# Design review: a nanobody against L-dopachrome isomerase

Target, L-dopachrome isomerase from Cucujiformia: MPYFCLETNVPDEKIPADLPAKLCEVMAESSAKPLDVCCASVTGGVKMSWGGNNEPAALATFVGLAAIGVIGVEENKKHTKAFTDYLTKSIGIRADRIYITFIDAKTSGLGSKGTTYHEIYGF

Starting nanobody, numbered sequentially along the chain: EVQLVESGGGLVQPGGSLTLSCAASGFTISDYIMAWYRQAPGKKRELVAFITSDGITNYMDSVKGRFTISRDNAKNSVYLQMNSLRAEDTAVYYCAALWLDPISLSWGQGTLVTVSS

In silico complex, binder last:
């Protein structure tokens, strides 16, 4: 945790097989978190329309915890730049055709190991 | 092995002050949330305060303005300054490291704080 989900109309055959691993590296650096706590998924070949056309585009979700300093006004600016720059470079999507939604999951809104972060932390 | 060792507890009169210390070993606290919890006799362990890796703090309502959590990453240590102590603050105080993945906590053995006349 944190994690990043990417949907794009870029065809699967044009998406590097290691893109999820590279997105974890981007995330670890922009979040100042160890690489081994980061998770990313990529779905290519999505039927997608933006602005009435099917040019390359991406819709992404970045989920984190504000309580640990990963989500916030300044943090999200840093994440947006890092992910946008990398996605433009790696799969050719224009910066103005990428949306990243940031979600503070809250400790009560995130589960792992059959429990919630709220149940374990008490906040 | 991860270890957290609390110190600084003791007997103090109402209105008094204590500083609790937590020395961490086996990991570097700089990237983690550190917290103080307490457990009064017959009660569940409850969060007192936490401090994020970048220094953002949070306190339970009953201790706001009286307690201050701080961290010293160079000394791998966390502190709880407790002022204006009340009888209701009597508890064993535990330092904790909060792990994100896998989700878990590591605890110290605790240090007893007794506030009584």
């Amino acid at each position: 945790m944190p994690y990043f989900c990417l949907e794009t109309n870029v065809p699967d055959e044009k998406i590097p097989a290691d893109l999820p691993a590279k997105l974890c590296e981007v995330m670890a650096e922009s979040s100042a978190k160890p690489l081994d706590v980061c998770c990313a998924s990529v779905t290519g070949g999505v039927k997608m329309s933006w602005g009435g056309n099917n040019e390359p585009a991406a819709l992404a979700t970045f989920v984190g915890l504000a309580a640990i300093g990963v989500i916030g006004v300044e943090e999200n600016k840093k994440h947006t730049k890092a992910f946008t720059d990398y996605l433009t470079k790696s799969i050719g999507i224009r910066a103005d055709r990428i949306y990243i939604t940031f979600i503070d999951a809250k400790t009560s809104g995130l589960g792992s190991k059959g429990t919630t972060y709220h149940e374990i932390y008490g906040f | 092995e991860v270890q957290l060792v609390e110190s600084g507890g003791g007997l103090v009169q109402p209105g008094g002050s204590l500083t609790l210390s937590c020395a961490a070993s086996g990991f570097t606290i700089s990237d983690y949330i550190m917290a103080w919890y307490r457990q009064a006799p017959g009660k569940k362990r409850e969060l007192v305060a936490f401090i994020t890796s970048d220094g953002i703090t949070n306190y339970m309502d009953s201790v706001k303005g009286r307690f201050t959590i701080s961290r010293d990453n160079a000394k791998n240590s966390v502190y709880l300054q407790m002022n204006s102590l009340r009888a209701e603050d009597t508890a064993v105080y535990y330092c904790a490291a909060l792990w994100l993945d896998p989700i878990s906590l590591s605890w110290g053995q605790g240090t007893l704080v007794t506030v009584s006349s």

All structures here are computed models of the target with the nanobody, and the binding outcomes are predictions drawn from them, not measurements.

## The aromatic residues at the target's C-terminus

The first mutant carried Trp99→Phe in the nanobody's CDR3, where the tryptophan made a backbone hydrogen bond to target Tyr121. Predicted binding was essentially unchanged, and the starting design was kept. Phenylalanine made the same bond, probably because a main-chain contact depends little on which ring the side chain carries.

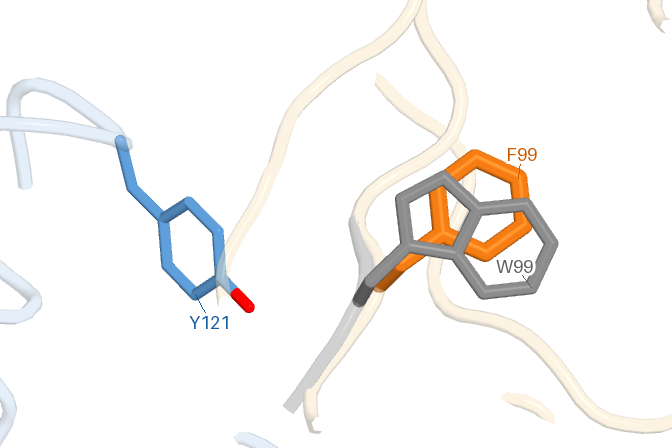
Trp99→Phe beside target Tyr121, with the old side chain gray, the new one orange and target residues blue. These views use one predicted model apiece and draw its polar contacts as dashes; the text counts only contacts that most of the models share.

Phe50→Gln replaced a CDR2 ring that rested against target Phe123. The modelled interaction became far weaker, and the mutation was dropped. The nanobody could not be placed reliably, so its new contacts are unknown, but a polar amide is plausibly a poor partner for a hydrophobic ring.

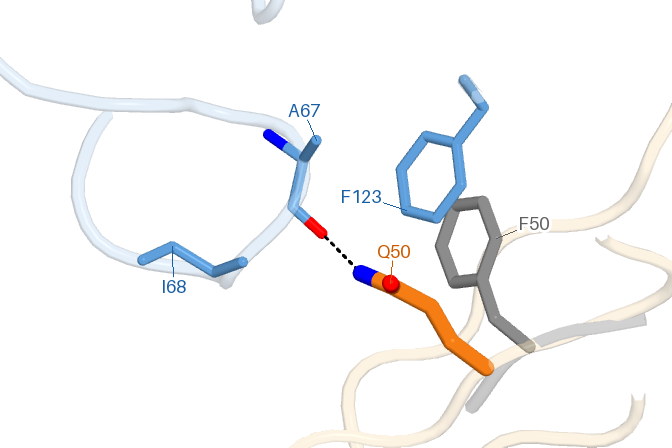
Phe50→Gln with target Ala67, Ile68 and Phe123.

Phe50→Val exchanged the same partner of target Phe123 for a small, branched side chain. This mutant was predicted to bind worse than the starting design, though the loss was smaller than with glutamine. Its placement was also uncertain. Valine preserves hydrophobic character but may be too short to fill the space.

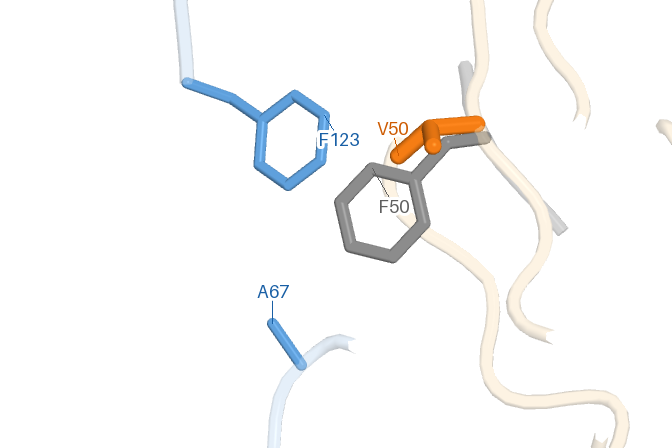
Phe50→Val with target Ala67 and Phe123.

Leu98→Tyr, Asp101→Leu and Ser104→Met came together in CDR3. Leu98 had lain against target Tyr121 and Phe123, Asp101 had touched target Val37, and Ser104 had grazed target Ile120 and Tyr121. The mutant underperformed badly in silico and was discarded. No dependable binding arrangement emerged. Tyrosine may have crowded the target's two rings, but any of the three mutations could have been responsible.

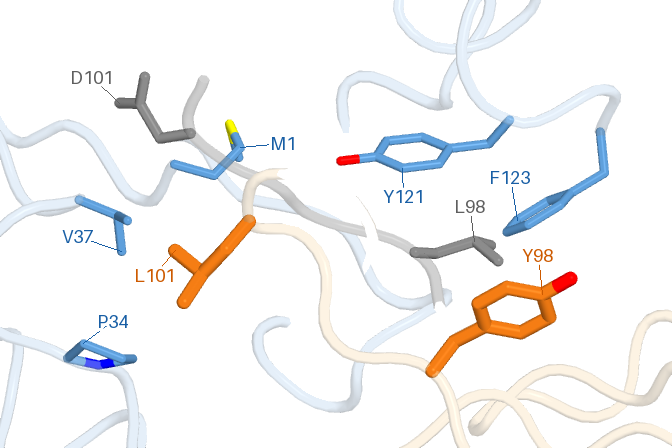
Asp101→Leu and Leu98→Tyr with target Pro34, Val37, Tyr121 and Phe123.

The next mutant combined Thr52→Ile, Leu98→Tyr and Ile103→Val. Thr52 had touched target Ile68, and Leu98 the two C-terminal rings. Ile103 had nestled among target Ser112, Lys113, Tyr117, Ile120 and Tyr121, with a backbone hydrogen bond to Lys113. The combination was predicted to weaken binding greatly and was set aside. The complex was too uncertain to interpret, although valine might underfill the site around position 103, and Leu98→Tyr was again a suspect.

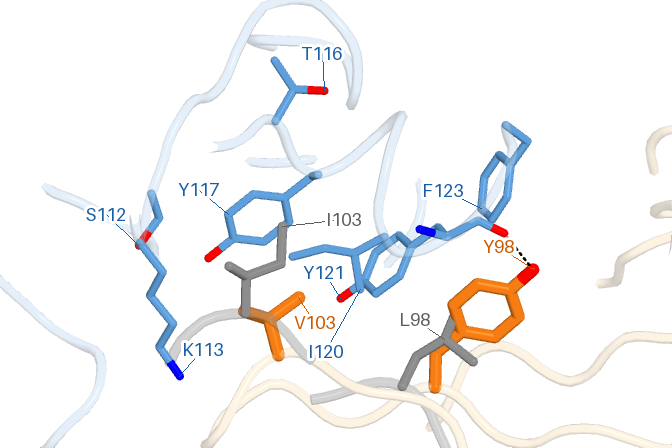
Ile103→Val and Leu98→Tyr with target Lys113, Tyr117, Ile120, Tyr121 and Phe123.

## The target loops around Lys33 and Ile68

Tyr32→Phe and Ile33→Val in CDR1 accompanied Pro102→Tyr in CDR3. Tyr32 had lacked a consistent partner, Ile33 had leaned on target Ile68, and Pro102 had only brushed target Lys113. By the model, this mutant was much less likely to bind, so the starting design stood. No reliable contacts could be read. Shortening Ile33 or losing proline's constraint on the loop might each have contributed.

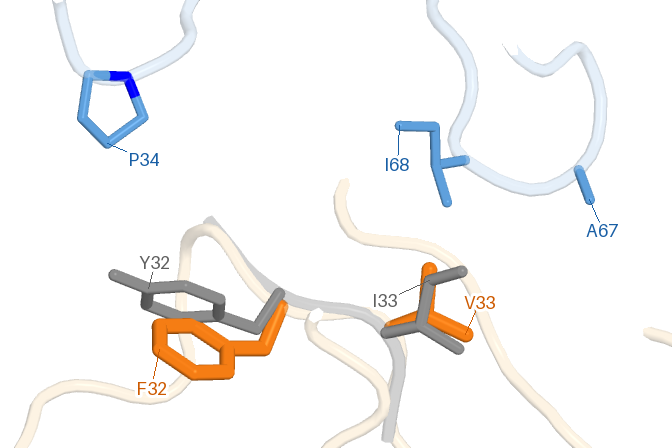
Ile33→Val and Tyr32→Phe, laid onto the earlier design's pose, with target Pro34, Ala67 and Ile68.

Ser53→Glu changed a CDR2 residue that was just within reach of target Lys33. The modelled interaction got stronger, making this the best design so far. Glu53 lay against the lysine and formed a salt bridge with it. As the only mutation, it earned the credit, most likely because its longer side chain brought a negative charge up to the lysine's amino group.

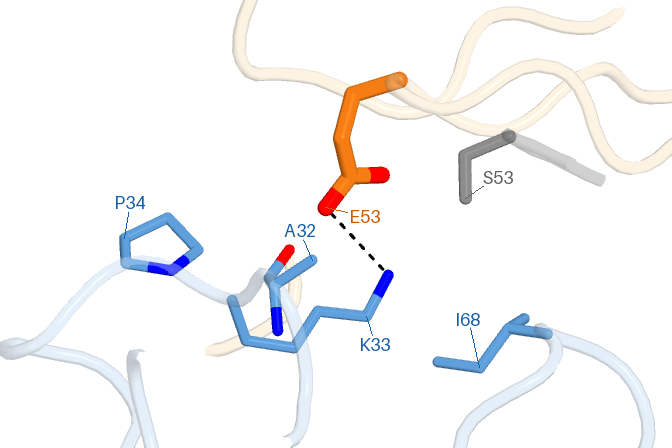
Ser53→Glu with target Ala32, Lys33, Pro34 and Ile68.

Asp31→Leu, Phe50→Ser and Ser104→Thr were added to the Glu53 design. There, Phe50 contacted target Ala67, Ile68 and Phe123, while Asp31 skimmed target Pro34 and Ser104 skimmed target Lys113, Ile120 and Tyr121. Predicted binding fell sharply, and none of the three was retained. The model gave no trustworthy placement. A small polar residue at position 50 is a likely cause, given the earlier single mutants, though it was not isolated here.

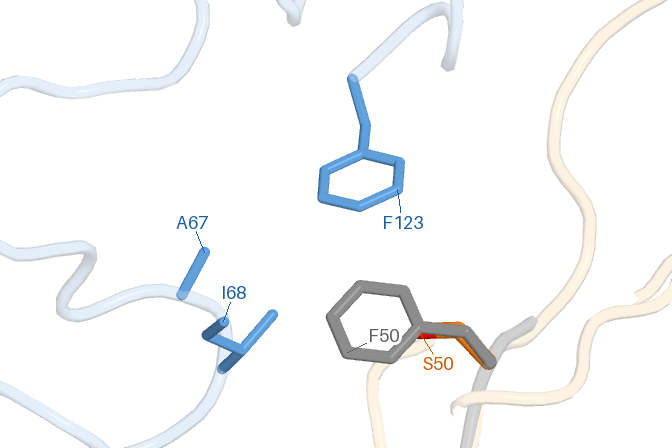
Phe50→Ser, laid onto the earlier design's pose, with target Ala67, Ile68 and Phe123.

## CDR3 and the target surface from Ser112 to Tyr121

Thr52→Ser, Leu98→Ile and Ile103→Leu formed the next mutant. Thr52 had met target Ile68, and Leu98 target Tyr121 and Phe123. Ile103 had contacted target Ser112, Lys113, Tyr117 and Ile120. The mutant was predicted to bind far worse than the best design so far and was dropped.

Ser52 only grazed the target, Ile98 kept both aromatic partners, and Leu103 touched target Tyr121 but lost Ser112 and Lys113, including the backbone bond. Nanobody Tyr37, Glu53 and Leu100 also lost contacts, and Asp101 came close to the like-charged target Asp36. Together, these small changes in shape may have shifted how the nanobody sat.

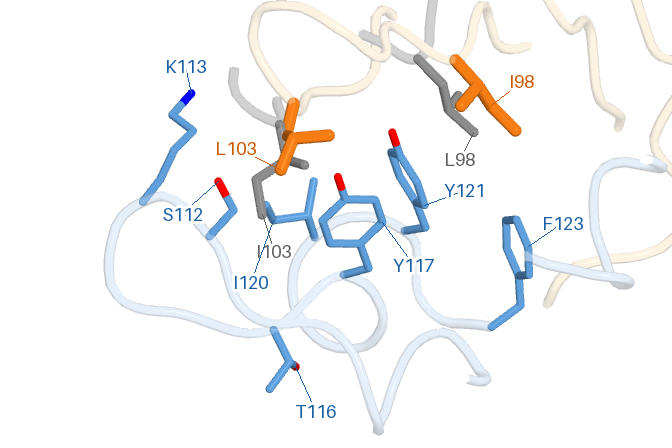
Ile103→Leu and Leu98→Ile with target Ser112, Lys113, Tyr117, Tyr121 and Phe123.

Another mutant joined Ile56→Leu, Asp101→Ser and Ile103→Leu. Ile56 had touched target Gly69, Asp101 had touched target Val37, and Ile103 had occupied the site just described. It outperformed the Glu53 design in silico, and all three mutations were carried forward.

Leu56 now met target Ile68, Ser101 stayed against Val37, and nanobody Asp31 settled against target Pro34. Leu103 contacted target Ser112, Tyr117, Ile120 and Tyr121 while preserving the backbone bond to Lys113. Removing a negative charge near target Asp36 may have helped. Leu103 had now appeared in both a loss and a gain, leaving its own effect unresolved.

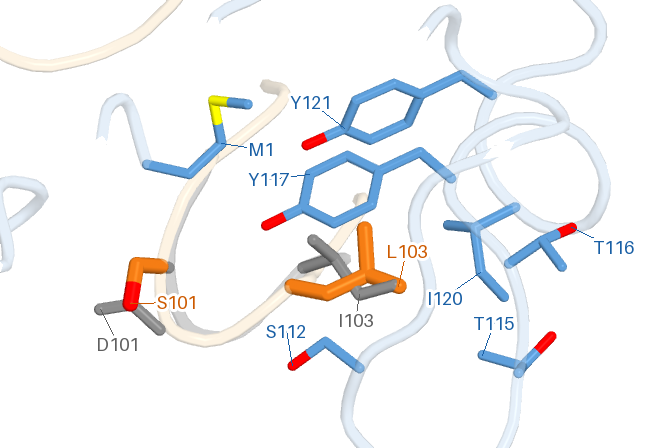
Ile103→Leu and Asp101→Ser with target Met1, Ser112, Tyr117, Ile120 and Tyr121.

Asp31→Trp, Pro102→Trp and Ser104→Ile followed. Asp31 had rested on target Pro34, while Pro102 had lightly touched target Lys113, and Ser104 target Ile120 and Tyr121. The modelled interaction weakened greatly, so the set was rejected. Both tryptophans made only glancing contact. Ile104 gained a backbone hydrogen bond to target Tyr121, but Leu103 lost its bond to target Lys113. The added bulk apparently offered little packing and may have disturbed CDR3.

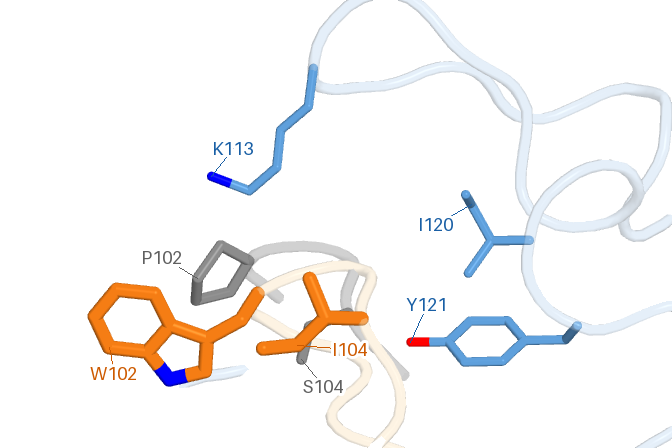
Ser104→Ile and Pro102→Trp with target Lys113, Ile120 and Tyr121.

## CDR2 between target Ala67 and Phe123

Ile33→Met, Phe50→Tyr and Leu56→Arg altered three neighbours of target Ile68, of which Phe50 also touched target Phe123. The mutant was less likely to bind, by the model, and was not kept.

Met33 reached target Tyr121, Tyr50 hydrogen-bonded to the backbone of target Ala67, Arg56 formed a salt bridge with target Glu75, and Ser101 bonded to target Asp36. However, Asp31 lost its packing against target Pro34, and Leu100 lost both its contact with target Val37 and its backbone bond to Tyr117. The new polar contacts may not have repaid those losses and the cost of shedding water.

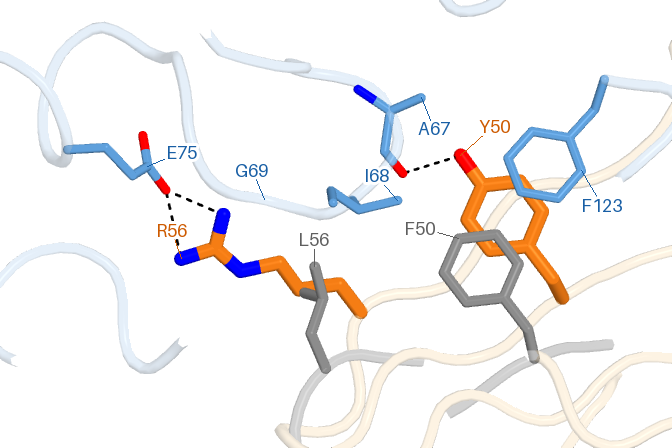
Phe50→Tyr and Leu56→Arg with target Ala67, Ile68, Gly69, Glu75 and Phe123.

Next came Phe50→Leu, Pro102→Glu and Leu105→Val. Phe50 had contacted target Ile68 and Phe123, Pro102 had brushed target Lys113, and Leu105 had lain against target Ile120 and Tyr121. These mutations were predicted to strengthen binding, and the mutant became the best design so far.

Leu50 retained target Phe123 and Val105 retained target Tyr121, while Glu102 only skimmed target Lys113, without a salt bridge. Nanobody Asn58 gained a hydrogen bond to the backbone of target Ala67, and Ser101 gained one to target Asp36. Leu56 moved from target Ile68 to Gly69, and the contacts of Asp31 with target Pro34 and Leu100 with target Val37 lapsed. Smaller hydrophobic side chains may have allowed a better overall fit, but no single mutation can be credited.

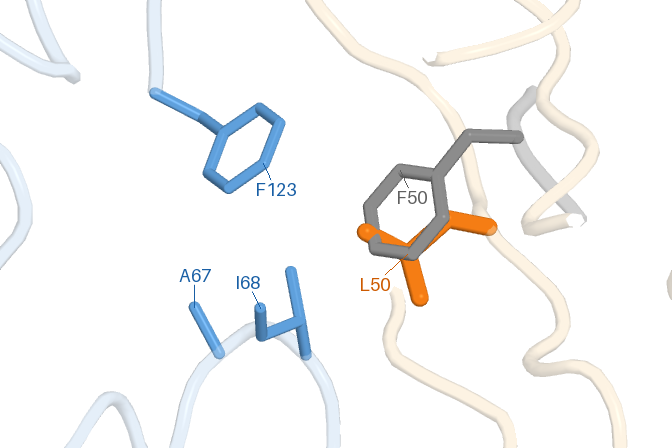
Phe50→Leu with target Ala67, Ile68 and Phe123.

## The target's Tyr117 helix and the interface rim

Leu50→Phe, Leu103→Phe and Val105→Leu enlarged three side chains. Leu50 had touched target Phe123, Val105 target Tyr121, and Leu103 target Ser112, Lys113, Tyr117, Ile120 and Tyr121. The mutant underperformed by a wide margin in silico and was discarded. Phe50 added target Ala67 and Ile68, and Phe103 added target Thr115 and Thr116, but Leu105 made only faint contact and Leu100 lost target Ile68. The rings may have displaced neighbouring packing, although the contacts do not clearly explain so large a loss.

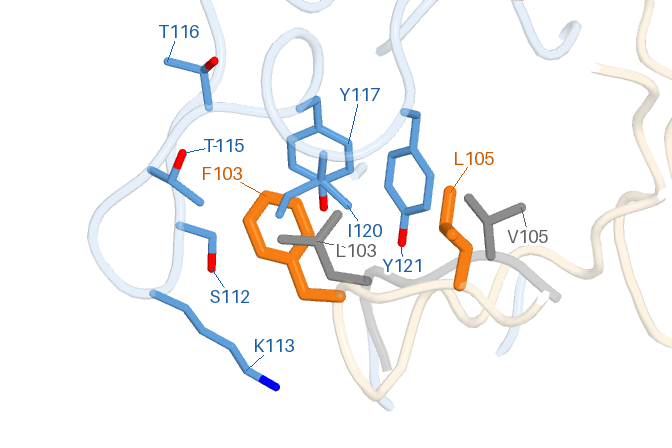
Leu103→Phe and Val105→Leu with target Lys113, Thr115, Thr116, Tyr117, Ile120 and Tyr121.

Asn58→Phe, Leu98→Tyr and Ser104→Met were then combined. Asn58 had bonded to the backbone of target Ala67, Leu98 had sat against target Tyr121 and Phe123, and Ser104 had grazed target Ile120 and Tyr121. Binding was predicted to be far worse, and the best design so far stood. Neither new ring found a consistent partner, Met104 scarcely reached target Ile120, and nanobody Trp99 and Leu100 lost their contacts with target Tyr121. CDR3 had probably loosened its hold on that residue.

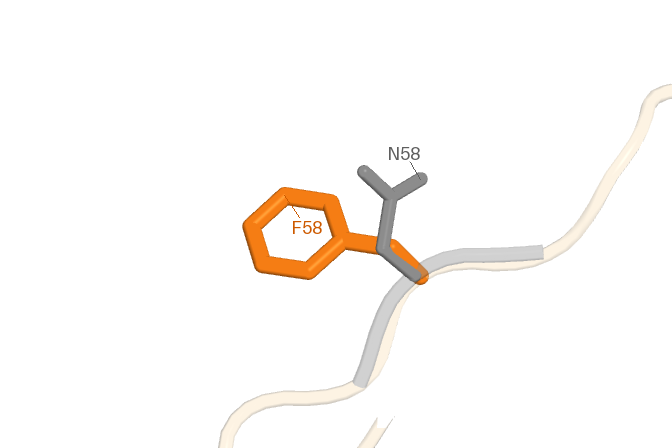
Asn58→Phe, with the old binder laid onto the new pose and no target residue close enough to draw.

Ser104→Ile, on its own, replaced the serine that lightly touched target Ile120 and Tyr121. The modelled interaction got much weaker, so serine stayed. Ile104 had no lasting target contact. Nanobody Trp99 and Leu100 gained contacts with target Pro34 and Val37, and Leu100 traded packing against target Tyr121 for a backbone bond. The hydrogen bonds from nanobody Asn58 and Ser101 disappeared. A bulkier, branched residue here seems to alter how the loop sits, even though the serine itself touched little.

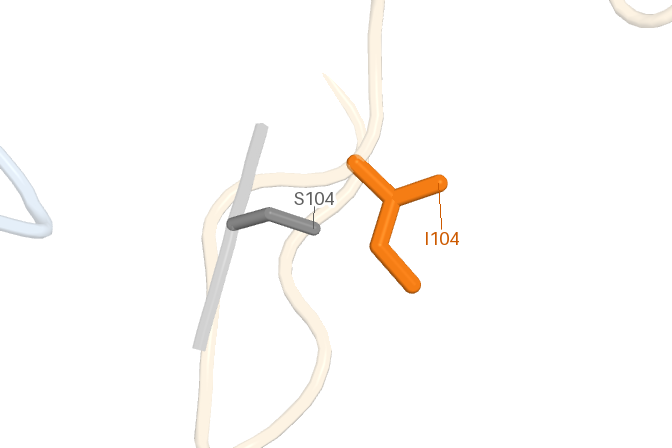
Ser104→Ile, with the old binder laid onto the new pose and no target residue near enough to show.

Ile33→Val, Leu56→Ile and Leu103→Ile changed residues that touched, respectively, target Ile68, Gly69 and the surface from Ser112 to Tyr121. The mutant was predicted to bind worse and was not adopted. Val33 lost target Ile68 and only brushed target Lys33, Ile56 added target Glu75, and Ile103 lost target Tyr121. Reduced hydrophobic packing at positions 33 and 103 is a plausible explanation.

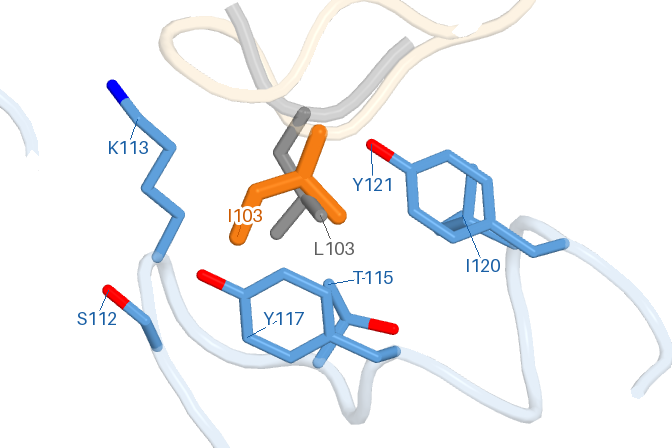
Leu103→Ile with target Ser112, Lys113, Thr115, Tyr117, Ile120 and Tyr121.

## The whole interface

The best design overall carried Phe50→Leu, Ser53→Glu, Ile56→Leu, Asp101→Ser, Pro102→Glu, Ile103→Leu and Leu105→Val. It was predicted to bind far better than the starting nanobody, and its interface was modelled with confidence.

Its sequence: EVQLVESGGGLVQPGGSLTLSCAASGFTISDYIMAWYRQAPGKKRELVALITEDGLTNYMDSVKGRFTISRDNAKNSVYLQMNSLRAEDTAVYYCAALWLSELSVSWGQGTLVTVSS

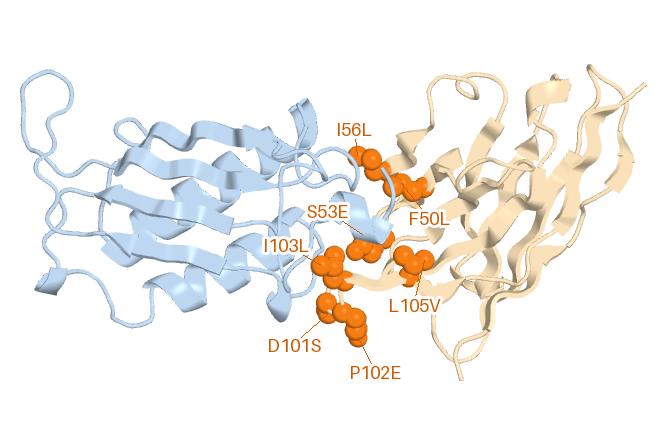
The final complex, with the target pale blue, the nanobody pale orange and side chains that differ from the start as orange spheres.

The predictions favor a binder that covers the target's hydrophobic residues with mostly medium-sized aliphatic side chains. Nanobody Leu47, Leu50 and Leu98 met target Phe123, while Leu98, Leu100, Leu103 and Val105 surrounded target Tyr121, which also made hydrogen bonds with nanobody Tyr37 and the Trp99 backbone. Leu103 further reached target Ser112, Lys113, Tyr117 and Ile120, and nanobody Ile33, Thr52 and Leu100 covered target Ile68.

Around that core, the predictions favor matched polar partners. Glutamate at position 53, facing target Lys33, was the only gain isolated by a single mutation. Ser101 beside target Asp36 and Asn58 beside the backbone of target Ala67 have less direct support.

The clearest substitutions to avoid, by the model, are glutamine or valine at position 50 and isoleucine at 104, where no mutant improved on serine. Tyrosine at 98, valine at 33 and phenylalanine at 103 appeared only in combinations that underperformed, so they remain suspects. Extra bulk and extra contacts did not reliably help, and the predictions favor preserving the fit around target Ile68, Tyr121 and Phe123.